Ranking antibody variants against an ImmA/IrrE family metallo-endopeptidase

The surface this antibody Fv covers on its target, an ImmA/IrrE family metallo-endopeptidase from Phycisphaerae, is mostly helical, with loops at the rim. The heavy chain lies over a hydrophobic patch of leucine, phenylalanine and isoleucine, while the light chain meets a helix carrying exposed glutamates. All structures and binding outcomes here are computed from models rather than measured.

Target sequence: MKTSYAVRVKRWRRSMSGCAWRTDYESGRSINWIEAPMPRTPISLAIFLHEVGHHAVGFQRYKRRCEEEYHVWLWAIEKMRELGIEPDERVLRRFDLSMRYAVGKALRRGVKNLPESLMQFAPPEAASPEAASPAA

Starting design: VH: EVQLVQSGAEVKKPGESLKISCKGSGYISLFDGIGWVRQMPGKGLEWMGIIFFSFDIPRYSPSFQGQVTISADKSITTAYLQWSSLKASDTAMYYCARRGFRSGSAGFHWGQGTLVTVSS VL: DIVMTQTPLSSPVTLGQPASISCRSSQSLVSITGKTRLYWLQQRPGQPPRLLIYEASNRFSGVPDRFSGSGAGTDFTLKISRVEAEDVGVYYCMQGLQFPYTFGGGTKVEIK

Here is the predicted structure of the unmutated complex.
């Protein structure tokens, strides 16, 4: 792997999608894996950096997945700008949609007290708690 | 441990072409950027542009866009700065500088410089 | 483009005495992750530039502790606590927040 985080690319994807995971062995050894598109355009770079960003930010840094996603996106955008590549409209839309999905999922699962920085991505219904049934 | 080695000094005439090189050694990530910096005689530093080995799209400072070509060969971790038609005003010292990807914070290792002299 | 303004242009100093160099940026150098993308470089006579300070205040490896950086936002300072003969040269601030990267005009430190 070519990044200083010792990230290994499991495979290069043809789609604009990716994943990141870590394998920990009983020996104490670990391997940081990603799958991502090869970075050739602003959007493919953003997705690649997003997956690297999970390892850079760290999987245990934040308790909530939507918080991890937010900070990973900020890291990726910052790295794009350091590389001289401004996030274009497609990158910013992907950031927005990814965060709306992550925050929406968290709220549907009953996560409470999300920071204001994440609540900007909440669906409008999240500000109107269900009046018919209190949670048990 | 990271070293940037530039090609040797050049003496040229106006109108000639030139391509100078900057070869990285040590741990050079393909996501590292190699930038080019001009220093005219007795003057300060001017950022010209940057290229990352990961992709073949250089980014130029506005005053250098269209004046030079920046390229790279990632198989030998080498970046290039190229003129199609040199002018006397291109007489300067040219440095390459590495922007580290992972550190983001500890950025810039510098090459030794390539002196380009353009005179009739 | 972010404009970087350095003062003074020249800093003649007696050996063993401090020197202070100011750098101001036309906009904040704080990134969206909270890091300050301000760098200090030293160029000794006849040599390439070398990195002294990164992220406003962190000394690069091998840089003596008489060099220190401070500041936040748009106003930054490089200090040399006790100037030595080897510190003669031109010092530049540089922003690495957004492309194109830009330099201050330089400050010449010399022994008087």
């Amino acid at each position: 792997m070519k990044t200083s985080y010792a990230v290994r690319v499991k495979r290069w994807r043809r789609s604009m999608s990716g994943c990141a995971w870590r394998t920990d062995y009983e020996s104490g050894r670990s391997i940081n894996w990603i799958e991502a598109p090869m970075p050739r355009t602003p959007i493919s770079l953003a997705i690649f950096l997003h997956e690297v960003g999970h390892h850079a930010v760290g999987f245990q840094r934040y308790k909530r997945r939507c918080e991890e996603e937010y900070h990973v996106w900020l890291w990726a955008i910052e790295k794009m700008r350091e590389l001289g590549i401004e996030p274009d409209e497609r990158v910013l839309r992907r950031f927005d949609l990814s965060m709306r999905y992550a925050v929406g999922k968290a709220l549907r699962r009953g996560v409470k007290n999300l920071p204001e920085s994440l609540m900007q991505f909440a669906p409008p219904e999240a500000a109107s708690p269900e009046a018919a049934s209190p949670a048990a | 441990e990271v070293q940037l080695v530039q090609s040797g000094a050049e003496v040229k005439k106006p109108g000639e072409s030139l391509k100078i090189s900057c070869k990285g050694s040590g741990y050079i990530s393909l996501f590292d950027g190699i930038g080019w910096v001009r220093q005219m005689p007795g003057k300060g530093l001017e950022w010209m542009g940057i290229i990352f080995f990961s992709f073949d799209i250089p980014r130029y400072s506005p005053s250098f866009q269209g004046q030079v070509t920046i390229s790279a060969d990632k198989s030998i971790t080498t970046a290039y700065l190229q003129w199609s038609s040199l002018k006397a005003s291109d007489t300067a010292m040219y440095y390459c500088a590495r922007r580290g990807f992972r550190s983001g914070s500890a950025g810039f290792h510098w090459g030794q410089g390539t002196l380009v002299t353009v005179s009739s | 483009d972010i404009v970087m303004t350095q003062t003074p242009l020249s800093s003649p100093v007696t050996l063993g005495q401090p020197a202070s160099i100011s750098c101001r940026s036309s906009q904040s150098l704080v990134s969206i992750t909270g890091k300050t993308r301000l760098y200090w470089l030293q160029q000794r006579p006849g040599q390439p530039p070398r990195l002294l300070i990164y992220e406003a205040s962190n000394r690069f490896s091998g840089v003596p502790d008489r060099f220190s950086g401070s500041g936040a936002g748009t106003d930054f300072t490089l200090k040399i606590s006790r100037v030595e003969a080897e510190d003669v040269g031109v010092y530049y601030c540089m922003q690495g927040l957004q492309f194109p990267y830009t330099f201050g005009g330089g400050t010449k430190v010399e022994i008087k």

Numbering runs sequentially along each chain and follows no antibody scheme. Binder residues are marked heavy or light, and unmarked residues belong to the target.

The first variant combines heavy F52->D, heavy S54->T and light I32->Y. At the start, heavy F52 rests on L83, heavy S54 grazes P39, and light I32 sits against L74, I77 and E78. The predicted effect on binding is strongly negative, so the starting design stays. No reliable bound arrangement emerges. A charge beside L83 or a bulky ring against the helix could be responsible, but the three changes cannot be separated.

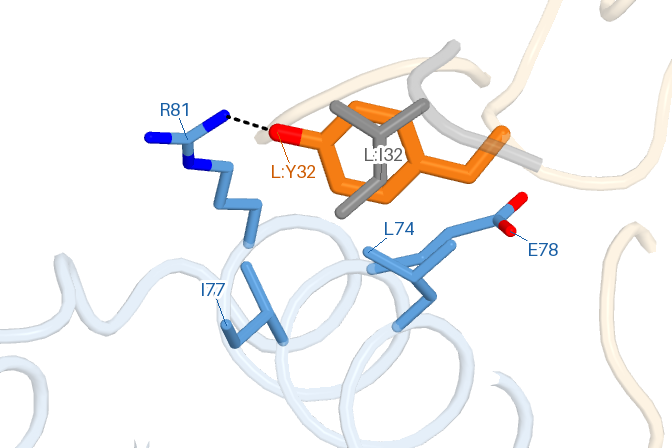
Light I32->Y is shown with the old side chain in gray, the new one in orange, and target L74, I77, E78 and R81 in blue. In every panel, a dashed line is a polar contact in that particular model; a bond that most other predictions lack is treated as absent in the text.

Light T33->L replaces a CDR-L1 threonine that touches L74 and E78 and hydrogen-bonds to E78 through both side chain and backbone. It is predicted to weaken binding greatly and is dropped. The variant cannot be placed on the target with confidence, so one can only suspect that the starting arrangement needs the hydroxyl or lacks room for leucine.

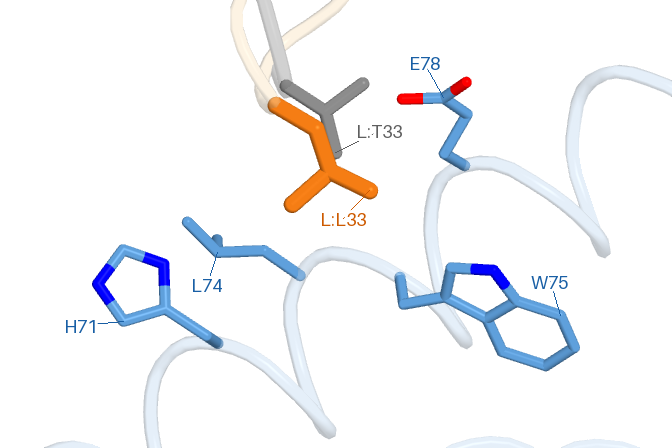
Light T33->L is shown with target H71, L74, W75 and E78.

Heavy R59->A shortens a CDR-H2 arginine that lies along G84 and I85 and hydrogen-bonds to the G84 backbone. Bearing this change, the antibody is expected to bind far less strongly, and the arginine stays. Again the model settles on no trustworthy arrangement. Alanine probably lacks the reach and the polar group to hold this target loop.

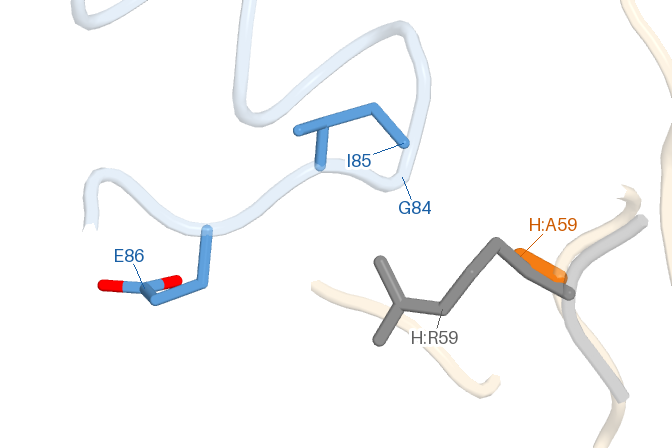
Heavy R59->A is shown near target G84, I85 and E86, with the variant laid onto the earlier design's pose.

Heavy F101->D puts an acid in CDR-H3, where the phenylalanine contacts L49 and L83 and its backbone hydrogen-bonds to K79. After this change, the antibody shows a large gain in predicted affinity and becomes the best design so far. The aspartate itself only brushes K2 and K79, but the antibody shifts on the target. Heavy L30 reaches V52, and heavy F31 trades F48 for L49 and W75, while heavy R102 loses its packing against Y5 and light S31 its packing against E78. Removing the ring may let CDR-H1 settle into the hydrophobic patch, which could matter more than the new charge.

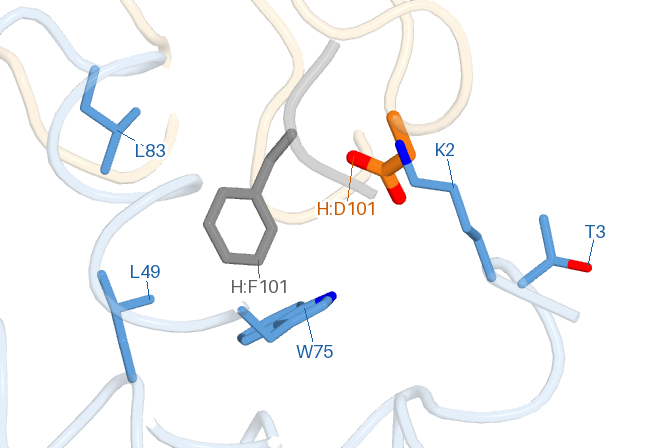
Heavy F101->D is shown with target K2, T3, L49, W75 and L83.

On that background, heavy A106->L enlarges a CDR-H3 residue with no lasting target contact. Following the change, the modelled complex is about equally stable, and alanine is retained. Leucine just reaches E82 and the light T33 backbone gains a hydrogen bond to E78, but heavy R99 loses its bond to the E82 backbone. These small differences may cancel.

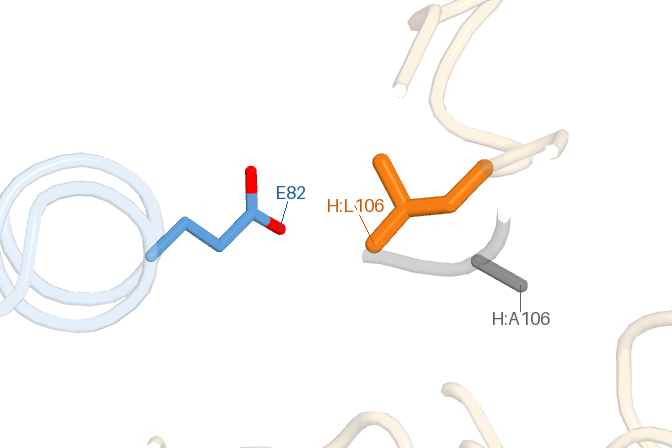
Heavy A106->L is shown near target E82, with the old binder laid onto the new pose.

Light T33->L is now made in the shifted interface, where the threonine touches L74 and E78 and hydrogen-bonds to E78 through its side chain. The computed effect on binding is neutral, and the change is not kept. Leucine covers W75 as well as L74 and E78, and the backbones of light I32 and light L33 both bond to E78. In this arrangement, unlike the starting one, those contacts seem to pay for the missing hydroxyl.

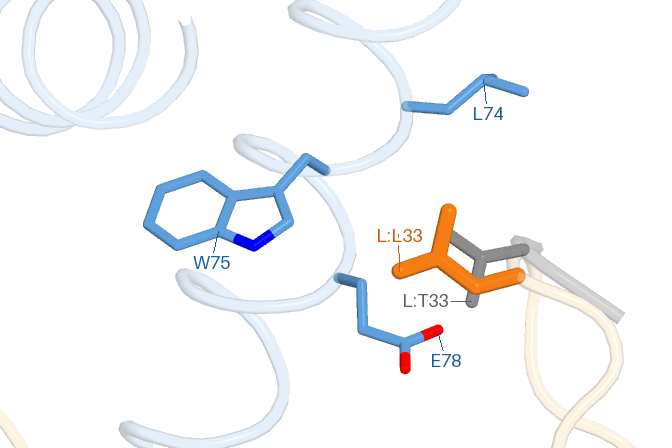
Light T33->L is shown beside target L74, W75 and E78.

Heavy G100->I adds a branched side chain at a CDR-H3 glycine that makes no regular contact with the target. It is predicted to weaken binding and is set aside. The isoleucine also stays off the target, but neighbouring heavy D101 now forms a salt bridge with K79 and approaches the like-charged E82. The light T33 backbone gains a bond to E78, while heavy R59 and heavy R99 lose their bonds to the backbones of G84 and E82. The cost in this setting is probably indirect, through a reshaped loop.

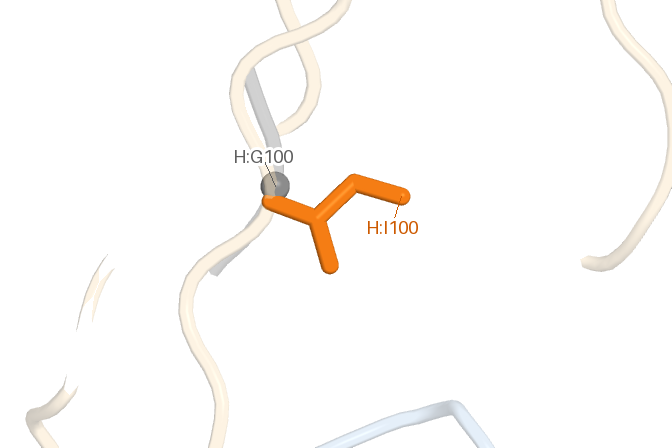
Heavy G100->I is shown with no target residue close enough to be drawn.

Light T33->A trims the threonine that lies against L74 and E78 and offers its hydroxyl to E78. With alanine here, the antibody is predicted to bind far less strongly, so threonine stays. Only a backbone hydrogen bond to E78 is made from this position. Since leucine also lacks the hydroxyl and is tolerated on the same background, the likely problem is losing it with no packing to compensate.

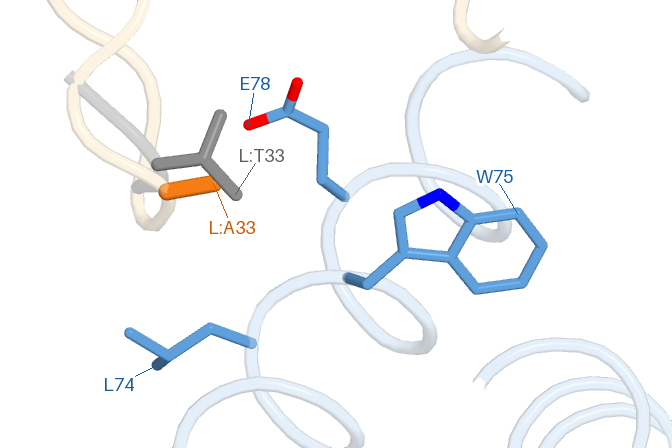
Light T33->A is shown with target L74, W75 and E78.

Heavy P58->I replaces a CDR-H2 proline that has no persistent target contact. The variant shows a gain in predicted affinity and becomes the best design so far. The new isoleucine does not engage the target either, but its neighbour, heavy I57, now rests against I85. Releasing the proline's backbone constraint plausibly lets this segment fit the target loop better.

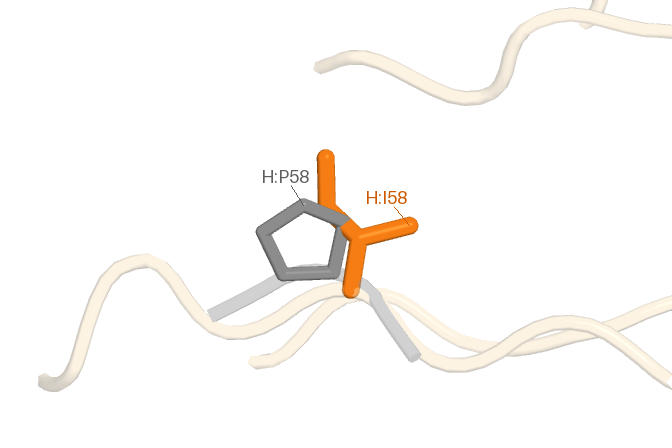
Heavy P58->I is shown with no target residue within drawing range.

Heavy R59->G removes the adjacent side chain, which still touches G84 and bonds to its backbone. Following this change, the modelled complex is less stable, and arginine is kept. Glycine only skims L83, and the antibody moves: heavy L30 leaves F48 for Y5 and A6, and heavy F31 leaves L49 and K79 for A56. Together with the alanine result, this suggests that the hold on G84 helps position the heavy chain.

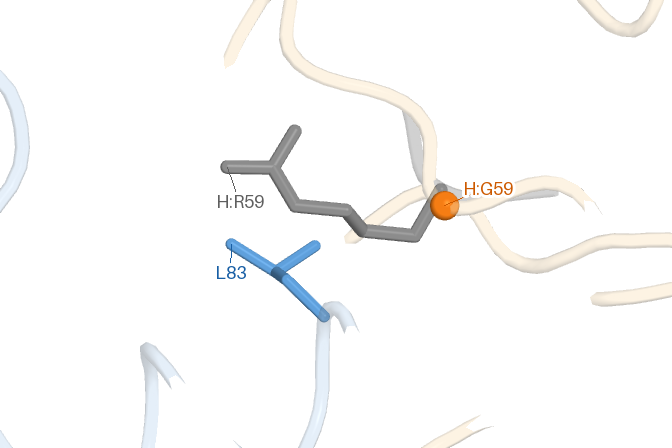
Heavy R59->G is shown near target L83, with the old binder laid onto the new pose.

Light T33->L comes up again with heavy I58 in place, the threonine still contacting L74 and hydrogen-bonding to E78. Its predicted effect on binding is neutral, and the best design so far stands. As before, leucine adds W75, and the backbones of light I32 and light L33 bond to E78, though light F99 loses contact with E82. It looks like another even trade.

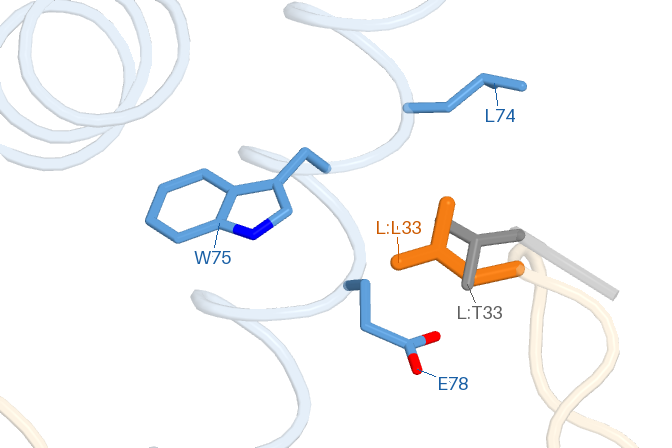
Light T33->L is shown against target L74, W75 and E78.

Heavy R102->D reverses the charge of a CDR-H3 residue that by now has no consistent target partner. It is predicted to leave binding essentially unchanged and is not adopted. The aspartate makes only a glancing contact with M1, so charge here probably matters little.

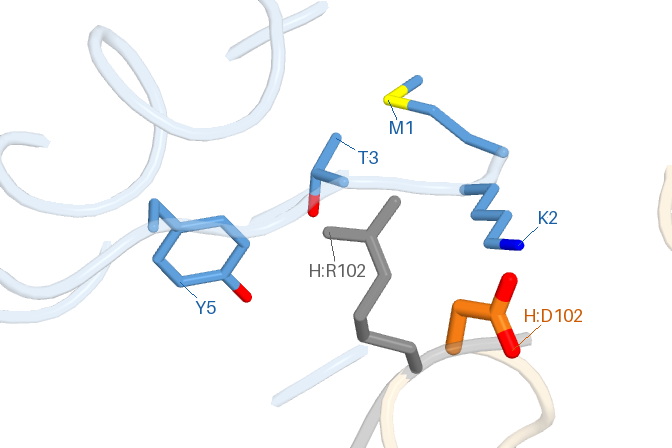
Heavy R102->D is shown with target M1, K2, T3 and Y5.

Heavy R59->H puts an imidazole in place of the arginine that lies on G84 and bonds to its backbone. Bearing histidine, the antibody is expected to bind about as strongly, and arginine remains. Histidine keeps the G84 contact and hydrogen-bonds to the backbones of L83 and G84, while light F99 comes away from E82. The position appears to need a side chain that can bond to this backbone, more than arginine as such.

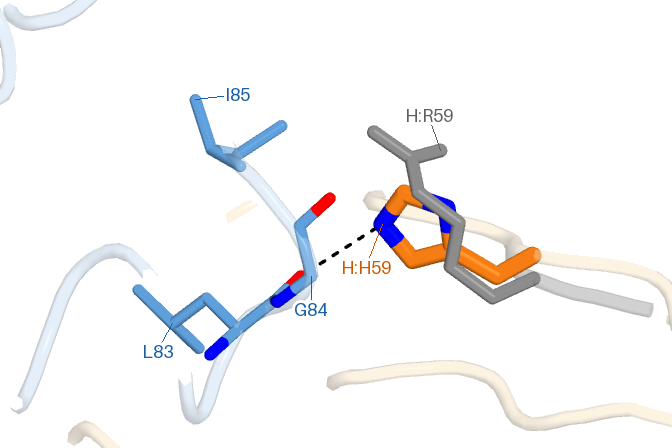
Heavy R59->H is shown with target L83, G84 and I85.

The next variant combines heavy G100->I, heavy A106->L and light T33->L. Neither heavy residue steadily touches the target, while the threonine meets L74 and bonds to E78. After these changes, the antibody shows a gain in predicted affinity, and all three are carried into the best design so far. Heavy L106 leans on E82, and light L33 covers L74, W75 and E78, with a backbone bond to E78. Heavy I100 stays off the target, but heavy L30 and heavy D101 now meet Y5, the aspartate with a hydrogen bond. E82 loses its salt bridge with heavy R99 and its contact with light F99.

Singly, these changes were neutral or harmful in the models, so they may cooperate. None can take the credit, and the two heavy changes were tested singly only before heavy P58->I was present.

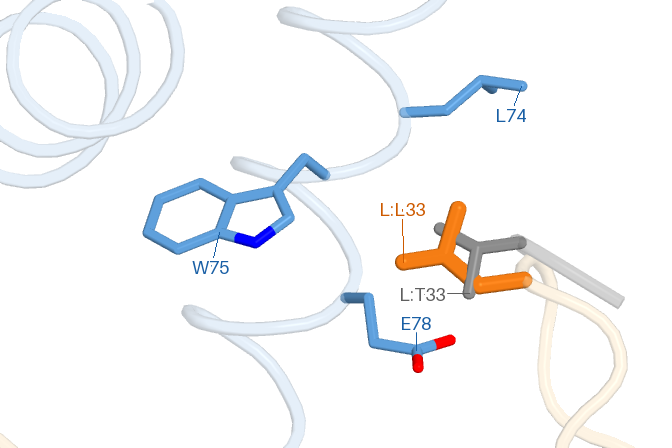
Light T33->L, one of the combined changes, is shown with target L74, W75 and E78.

Heavy S103->G removes a CDR-H3 side chain in faint contact with T3 and Y5. Following the change, the complex is predicted to be about equally stable, and serine stays. Glycine still grazes Y5, which suggests the hydroxyl contributes little.

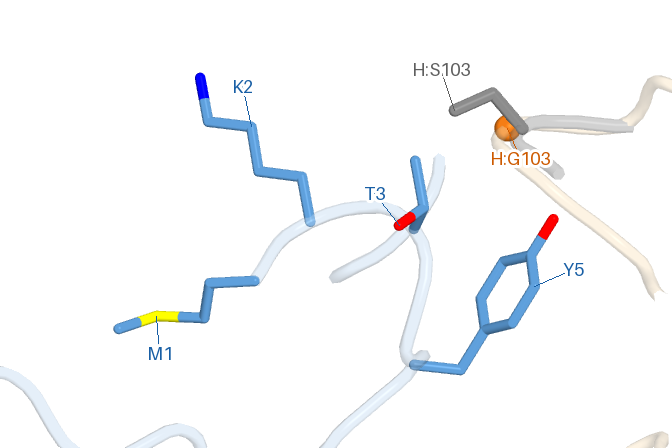
Heavy S103->G is shown with target M1, K2, T3 and Y5.

Heavy S103->R puts a long, charged side chain at the same site, where serine brushes T3 and Y5. The computed effect on binding is neutral, and the change is not kept. Arginine likewise only skims Y5, as one would expect of a peripheral position with room to spare.

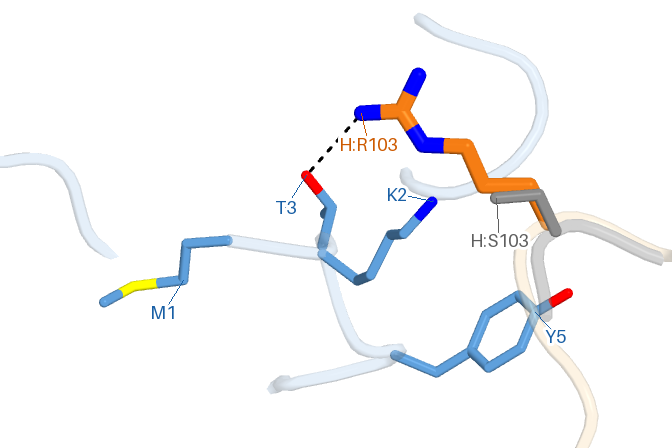
Heavy S103->R is shown with target M1, K2, T3 and Y5.

The best design overall carries heavy P58->I, heavy G100->I, heavy F101->D, heavy A106->L and light T33->L. It is predicted to bind far better than the start, and its interface is modelled with confidence.

Final design: VH: EVQLVQSGAEVKKPGESLKISCKGSGYISLFDGIGWVRQMPGKGLEWMGIIFFSFDIIRYSPSFQGQVTISADKSITTAYLQWSSLKASDTAMYYCARRIDRSGSLGFHWGQGTLVTVSS VL: DIVMTQTPLSSPVTLGQPASISCRSSQSLVSILGKTRLYWLQQRPGQPPRLLIYEASNRFSGVPDRFSGSGAGTDFTLKISRVEAEDVGVYYCMQGLQFPYTFGGGTKVEIK

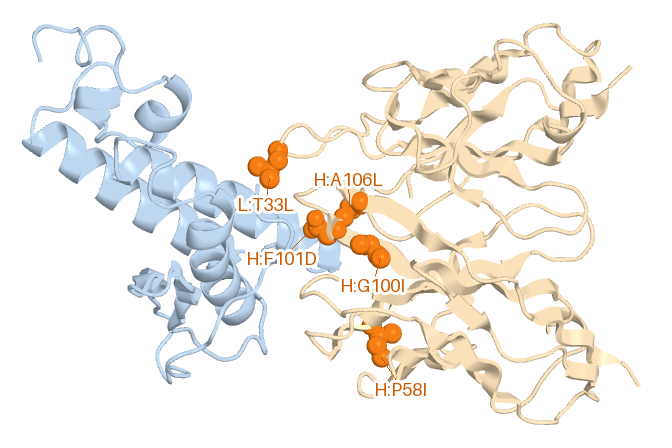
The whole final complex is shown with the target in pale blue, the binder in pale orange, and the side chains that differ from the start as orange spheres.

Against this target, the predictions favor aromatic and aliphatic side chains at heavy 30, 31, 52, 55 and 57, covering the patch around L45, F48, L49, V52, L83 and I85. They favor hydrophobic bulk at light 32 and 33 against L74, W75 and I77, with threonine also serving at light 33. The glutamates take polar partners: light R37 forms salt bridges with E78 and E82, light S31 and the CDR-L1 backbone bond to E78, and heavy R99 bonds to the E82 backbone. Heavy 59 needs a hydrogen-bond donor that reaches the G84 backbone, either arginine or histidine.

The predictions also prefer aspartate to phenylalanine at heavy 101 and isoleucine to proline at heavy 58, apparently for how they let other residues fit, and are indifferent to the changes tried at heavy 102 and 103. They argue against very small side chains at heavy 59 or light 33, and against the combination of heavy F52->D, heavy S54->T and light I32->Y. Isoleucine at heavy 100 is favored only in company with leucines at heavy 106 and light 33, so each change is best judged on the background that will carry it.